# Heavy and light replacements against a DUF2187 domain-containing protein

Target, a DUF2187 domain-containing protein from Bacillales: MSVNEFFDWKINLDDELYAVIDEKARKMVVMGDFMELTAVLWLDRNDVLQLKPTWDCVISIDDATKQITIRSAASLNMKEEC

Starting antibody, heavy and light variable domains, each numbered sequentially from its first residue: VH: QVQLVQSGAEVKKPGSSVKVSCKASGGTLSNSVVSWVRQAPGQGLEWMGWIYVEYGVANYAQKFQGRVIITADESSNTAYMELNSLKSEDTAVYYCAKAGHFYRDGREYPDGSRLAIWGQGTMVTVSS VL: DIVLTQTPLSLPVSLGDQASISCRSSQSLLLKSGETSLHWYLQKPGQSPKLLIYKVSNRASGVPDRFSGSGSGTDFTLKISRVEAEDLGVYFCSQLLKPSTFTFGAGTKLELK

Folding the sequences together gives this model.
Amino acid sequence: MSVNEFFDWKINLDDELYAVIDEKARKMVVMGDFMELTAVLWLDRNDVLQLKPTWDCVISIDDATKQITIRSAASLNMKEEC
Amino acid sequence: QVQLVQSGAEVKKPGSSVKVSCKASGGTLSNSVVSWVRQAPGQGLEWMGWIYVEYGVANYAQKFQGRVIITADESSNTAYMELNSLKSEDTAVYYCAKAGHFYRDGREYPDGSRLAIWGQGTMVTVSS
Amino acid sequence: DIVLTQTPLSLPVSLGDQASISCRSSQSLLLKSGETSLHWYLQKPGQSPKLLIYKVSNRASGVPDRFSGSGSGTDFTLKISRVEAEDLGVYFCSQLLKPSTFTFGAGTKLELK
């Protein structure tokens, strides 16, 4: 579990997940292996945290402590297409 | 078939900036990751950064942090790379490359680690 | 800093030969998920690079089965069972252990004797 700071929020991630923060865009992408998108977080114009999860993650939010926990769903099979 | 067409060659003076465009046809960039990679004459490949197009989130190699800006315009299906404070060492061919995809449960996801489709390259020459 | 060391830097061959190209990483490329982020590209003379092999051993679309990849951890190999003229060019390995640490090997030039 790693802790990533995104403005005044703490984003707790499973060990296989990575955060990439673009401060200029006021956005954060959470990625698994191979940059697989797991969730996107951003601050709206009113500085309210927005979150768009994928179907392959589990998210818990604690508004009182400004913490979010993102866990990878159970083992997922990937199939190559291109 | 997705194809990436880049803007034409440029000759620049030291200290100036260059902005290279990368337009996709035959498919959208919106659900993809686009990387920029350069190759100096006779040299290998050097990754510069990527953008997750739909969300506008960019990330850069440490070497280029502060000098490179990667953006995308979904409405024109075009990614851009701007390199500032040019030096003679920046003389190179600049490539854009689109990530490959995989499927999981019927949904398509980008795999940003593999660069499946490459533009034709843009030569940028920096000389006095 | 993850360094990919390719050997040899130049590999002269005759058509029909088997060729073998090595890529060694300065640290393990094994991801926490158990996958390995090692890919191969071919750049033919005067062309852009093209994806050849991804995740060690998977051939990209349209890549002939004479190309195969193997390896684990820090040591990886690309093999061509019977070299054809269209296989000539420079081969690069790449890695992405973390999203901001994308690197390439220096390349191996496959050329006629």

Everything said here about structure or binding rests on computational prediction, not on measurement.

## 1. Heavy A58I + light K55L

What do heavy A58I in CDR-H2 and light K55L in CDR-L2 do to recognition of the target?

Recognition is predicted to suffer, so the starting design remains the current lead. Heavy A58 makes a backbone hydrogen bond to target D22; I58 has no steady contact. Nearby, heavy W50 and N59 lose target V20, and V57 loses D22. Light L55 stays on target F34 and adds M78. The bulkier isoleucine may disturb this edge, but the pair was not separated.

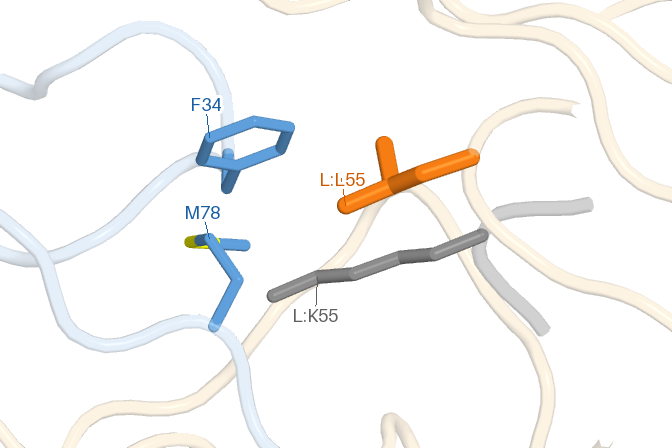
Light K55L with target F34 and M78; the old side chain is gray, the new one orange and the target's residues blue. Here and below, any dashes link polar atoms that lie close in one sampled model; the text goes by what most predictions agree on, which may be fewer bonds.

## 2. Light L31N + light T36L

Do light L31N and T36L, both in CDR-L1, make a better or a worse binder?

Neither; the mutant is predicted to stay comparable, and the current lead stands. Light L31 packs against target D33 and F34, while N31 keeps only D33. T36 has a marginal contact with F34, which L36 gives up. Polar asparagine plausibly suits D33 better than F34, though the contacts don't show why losing F34 costs so little.

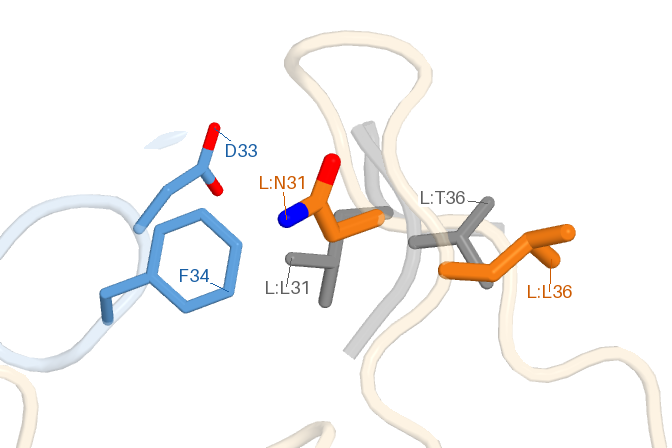
Light L31N and T36L with target D33 and F34.

## 3. Heavy R107V + light S37F

Does the mutant with heavy R107V (CDR-H3) and light S37F (CDR-L1) hold the target more tightly?

Seemingly not; its grip is predicted to loosen, and the current lead stays. Heavy position 107 has no steady contact before or after. Light S37 only grazes target F34, whereas F37 packs firmly on it. Yet light L31 and K55 both lose F34, and K32 loses E16, despite a new salt bridge from K55 to target E80. Perhaps the large phenylalanine displaces its neighbours; the two replacements cannot be told apart.

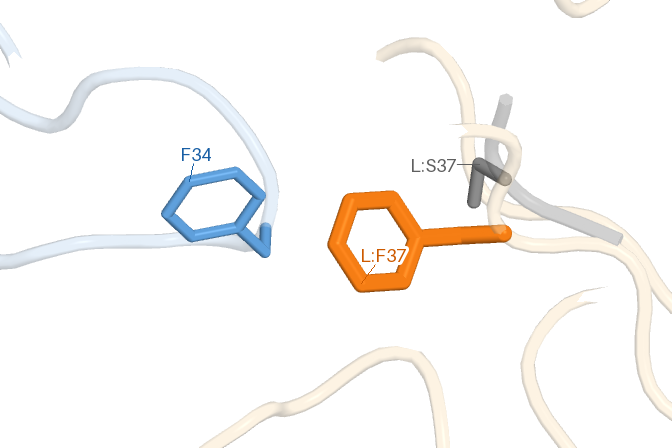
Light S37F with target F34.

## 4. Heavy Y52F + heavy F102H

How do heavy Y52F (CDR-H2) and heavy F102H (CDR-H3) affect recognition?

Recognition is predicted to improve, and this mutant becomes the current lead. Heavy Y52 touches target M31 and L37; F52 also reaches V29 and M35. Heavy F102 packs on target E36, while H102 packs on both F34 and E36 and hydrogen-bonds to E36. A likely reason is matched polarity: a purely greasy ring among greasy residues, a polar one beside an acid. Credit belongs to the pair.

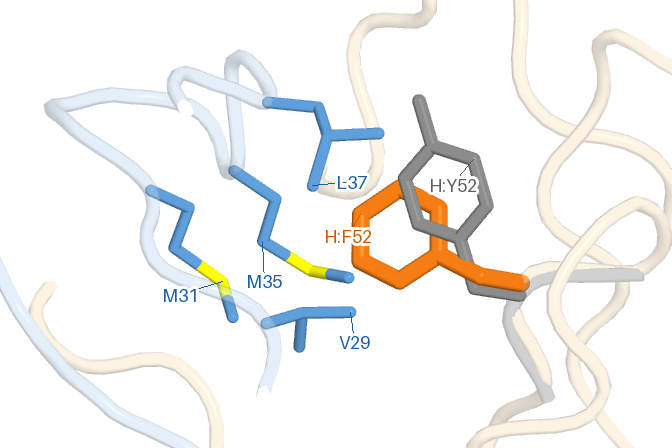
Heavy Y52F with target V29, M31, M35 and L37.

## 5. Heavy R104W + heavy R107V

Do heavy R104W and R107V, both in CDR-H3, give a better or a worse binder?

A worse one, by prediction; the current lead is kept. In that lead, heavy R104 forms a salt bridge with target E36 and packs on W55, while R107 packs on W55 and pairs with D56. W104 keeps W55 but not the salt bridge, and V107 has no steady contact. Losing two positive charges opposite acids probably hurts, though their shares are unknown.

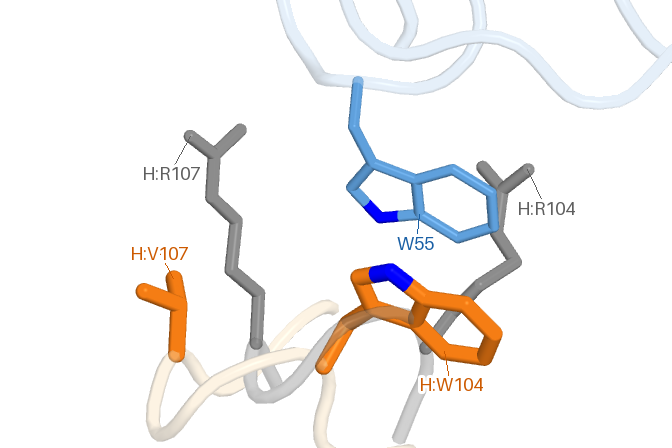
Heavy R104W and R107V with target W55, the old binder laid onto the new pose.

## 6. Heavy Y109K + light S33G

Does the mutant with heavy Y109K (CDR-H3) and light S33G (CDR-L1) grip more tightly?

Seemingly yes, according to the prediction, and it becomes the current lead. Heavy K109 packs on target E36 and W55, just as Y109 does. Light S33 hydrogen-bonds to target D33; G33 does so through its backbone. The contacts barely change, but lysine's positive charge may suit acidic E36. The replacements were not tested apart.

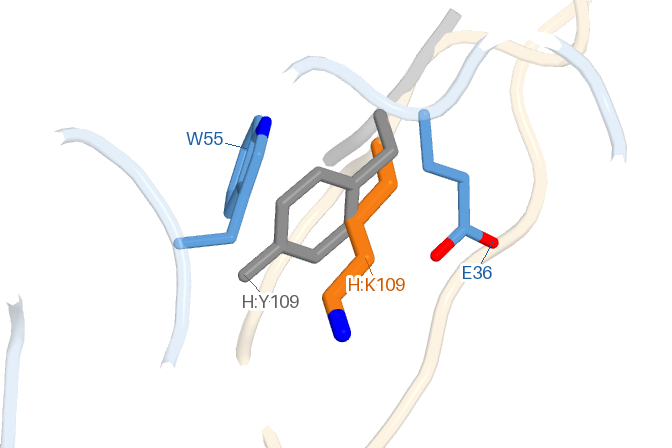
Heavy Y109K with target E36 and W55.

## 7. Heavy W50M + heavy E54D

What happens to recognition with heavy W50M and E54D, both in CDR-H2?

Recognition is predicted to look essentially the same, so the current lead stays. Heavy W50 spans target V20, M31 and M35; M50 keeps only M35. Position 54 has no steady contact either way. Heavy V33 also loses M35, and light G33 loses its bond to D33, but heavy W47 gains M35 and N59 gains M31. These new greasy contacts may offset the smaller side chain.

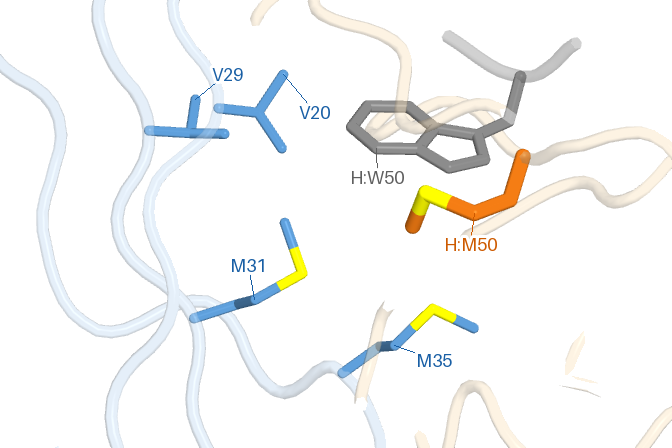
Heavy W50M with target V20, V29, M31 and M35.

## 8. Heavy F52P + heavy P110L

Do heavy F52P (CDR-H2) and heavy P110L (CDR-H3) make a better or a worse binder?

A worse binder, the prediction says, and the current lead is unchanged. Heavy F52 covers target V29, M31, M35 and L37, whereas P52 retains only L37. Position 110 has glancing contacts in both forms. Heavy V33 loses M35 and W50 loses V20. Proline is smaller and not aromatic, which probably explains the thinner cover at 52, although P110L could contribute.

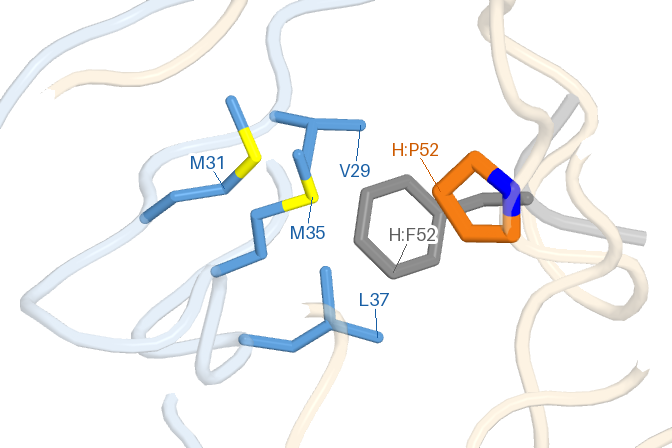
Heavy F52P with target V29, M31, M35 and L37.

## 9. Heavy V57D

Does the heavy V57D mutant, changed in CDR-H2, hold on more tightly?

Seemingly not; its grip is predicted to loosen greatly, and the current lead stays. Heavy V57 packs on target D22, K27 and V29. D57 forms a salt bridge with K27 but gives up the other two, while heavy Y55 loses its backbone bond to K27 and W50 loses V20. An acid here sits poorly, presumably, with acidic D22 and greasy V29, and one salt bridge does not compensate.

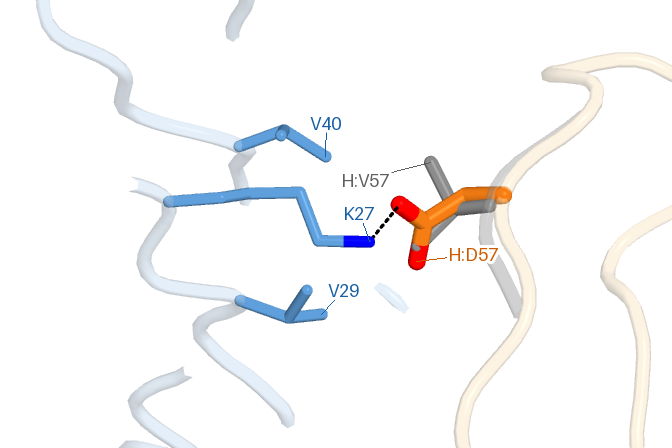
Heavy V57D with target K27, V29 and V40, the old binder laid onto the new pose.

## 10. Heavy P110H

How does heavy P110H, in CDR-H3, change recognition?

Recognition is predicted to improve, making this mutant the current lead. Heavy P110 grazes target F34, M35 and E36; H110 does the same and also grazes L37. Elsewhere, light K32 gains a backbone hydrogen bond to target D33. These small changes don't really explain the gain.

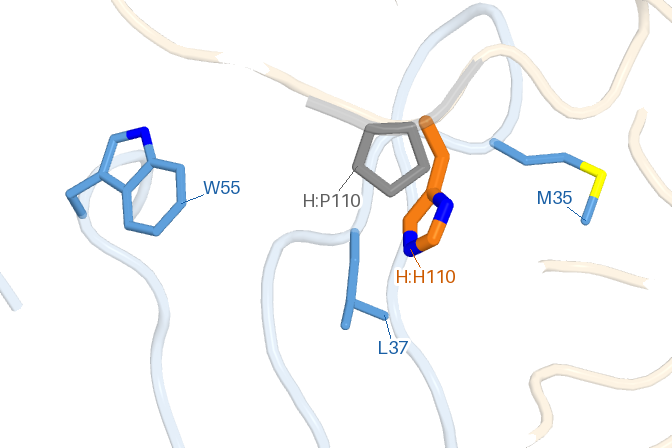
Heavy P110H with target M35, L37 and W55.

## 11. Heavy R107G

Is the heavy R107G mutant, altered in CDR-H3, a better or a worse binder?

A worse binder, as modelled; the current lead holds. Heavy R107 packs on target W55 and forms a salt bridge with D56, and G107 does neither. Heavy H102 also loses its contacts with F34 and E36. Glycine offers neither charge nor bulk, the likely root of the loss.

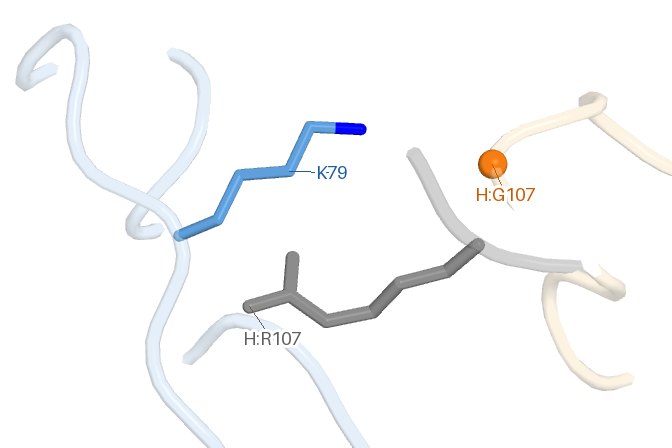
Heavy R107G with target K79, the old binder laid onto the new pose.

## 12. Light G33Q

Does light G33Q, in CDR-L1, tighten the hold on the target?

Seemingly not; its grip is predicted to stay similar, and the current lead remains. Light G33's backbone bond to target D33 disappears, and Q33 finds no steady contact. Meanwhile light K32 forms a salt bridge with target E16, which may make up the difference.

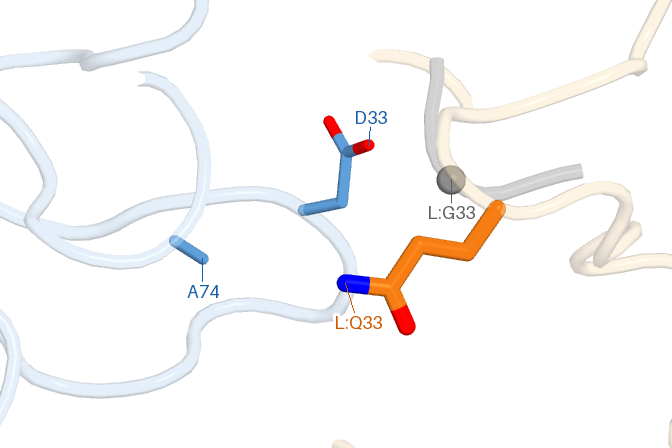
Light G33Q with target D33 and A74.

## 13. Heavy D105Y + heavy R107M

What do heavy D105Y and R107M, both in CDR-H3, do to recognition?

Recognition is predicted to be essentially unchanged, so the current lead stays. Heavy D105 gives up a salt bridge with target K79, and Y105 packs on W55 instead. M107 keeps R107's packing on W55 but not its salt bridge with D56. Heavy R104 and K109 also gain W55. Extra packing on this aromatic residue may balance the lost charge pairs.

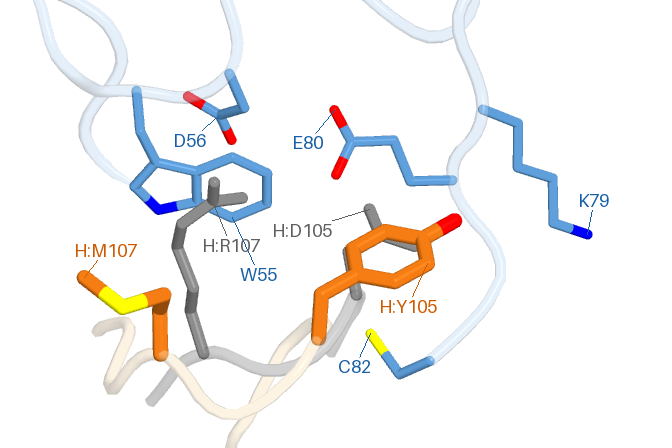
Heavy D105Y and R107M with target W55, D56, K79, E80 and C82.

## 14. Heavy A58S

Does heavy A58S, in CDR-H2, yield a better or a worse binder?

Neither; it is predicted to stay comparable, leaving the current lead in place. S58 keeps the backbone hydrogen bond to target D22 that A58 makes. Serine is nearly as small as alanine, which probably lets that bond survive.

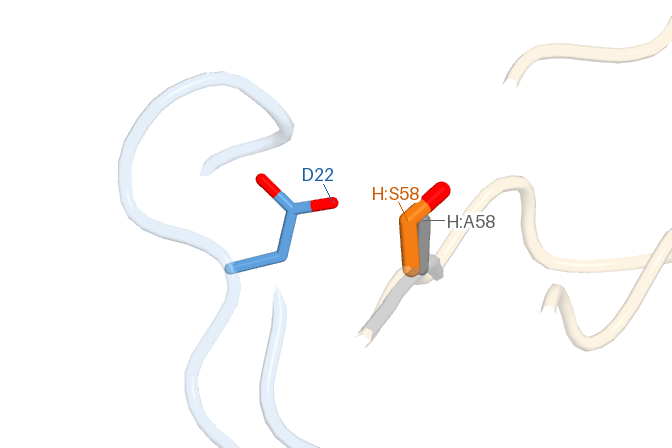
Heavy A58S with target D22.

## 15. Heavy R104K

Does the heavy R104K mutant, changed in CDR-H3, hold the target more tightly?

Seemingly not; its grip is predicted to loosen, and the current lead stays. K104 keeps the salt bridge with target E36 but loses R104's packing on it. Light K32 also loses its backbone bond to D33. Since the charge is conserved, arginine's larger side chain probably matters too.

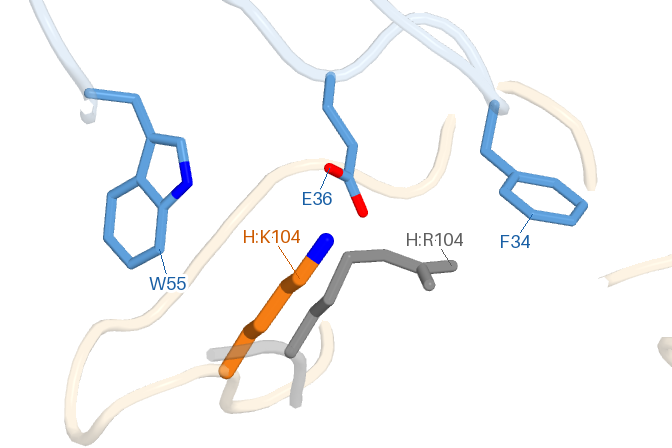
Heavy R104K with target F34, E36 and W55.

## The overall best

The best design is the heavy P110H mutant, which also carries heavy Y52F, F102H and Y109K and light S33G. It is predicted to be far better than the starting antibody.

Final heavy and light sequences: VH: QVQLVQSGAEVKKPGSSVKVSCKASGGTLSNSVVSWVRQAPGQGLEWMGWIFVEYGVANYAQKFQGRVIITADESSNTAYMELNSLKSEDTAVYYCAKAGHHYRDGREKHDGSRLAIWGQGTMVTVSS VL: DIVLTQTPLSLPVSLGDQASISCRSSQSLLLKGGETSLHWYLQKPGQSPKLLIYKVSNRASGVPDRFSGSGSGTDFTLKISRVEAEDLGVYFCSQLLKPSTFTFGAGTKLELK

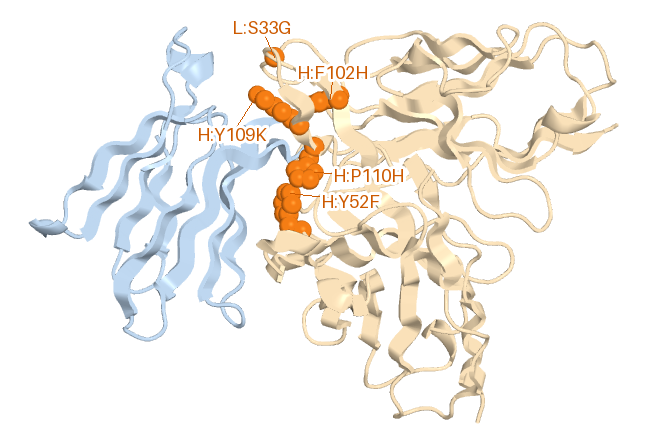
The whole final complex, target pale blue and binder pale orange, with the side chains that differ from the start as orange spheres.

## What this target wants from a binder

The predictions favor a greasy CDR-H2 over target V20, V29, M31, M35 and L37. Heavy 52 suits a phenylalanine, and proline there coincides with a loss. Heavy 57 should stay valine: aspartate brings the largest predicted setback, and does so alone. Heavy 58 favors a small residue that preserves the backbone bond to D22. Heavy 50 seems more tolerant, since methionine is accepted alongside E54D.

CDR-H3 faces acidic E36 and D56 beside aromatic W55. Arginine is favored at heavy 104, where lysine alone is worse. Heavy 107 needs a side chain that reaches W55: glycine alone is worse, while methionine passes alongside D105Y, so the charge may be replaceable. Histidine at 102 and lysine at 109 appear in improved mutants, but neither was tested alone. Histidine at 110 helps by itself, for reasons the contacts leave open.

On the light chain, position 33 tolerates glycine or glutamine near target D33. Around F34, the predictions advise caution with bulk: phenylalanine at light 37 accompanies a loss, though heavy R107V came with it.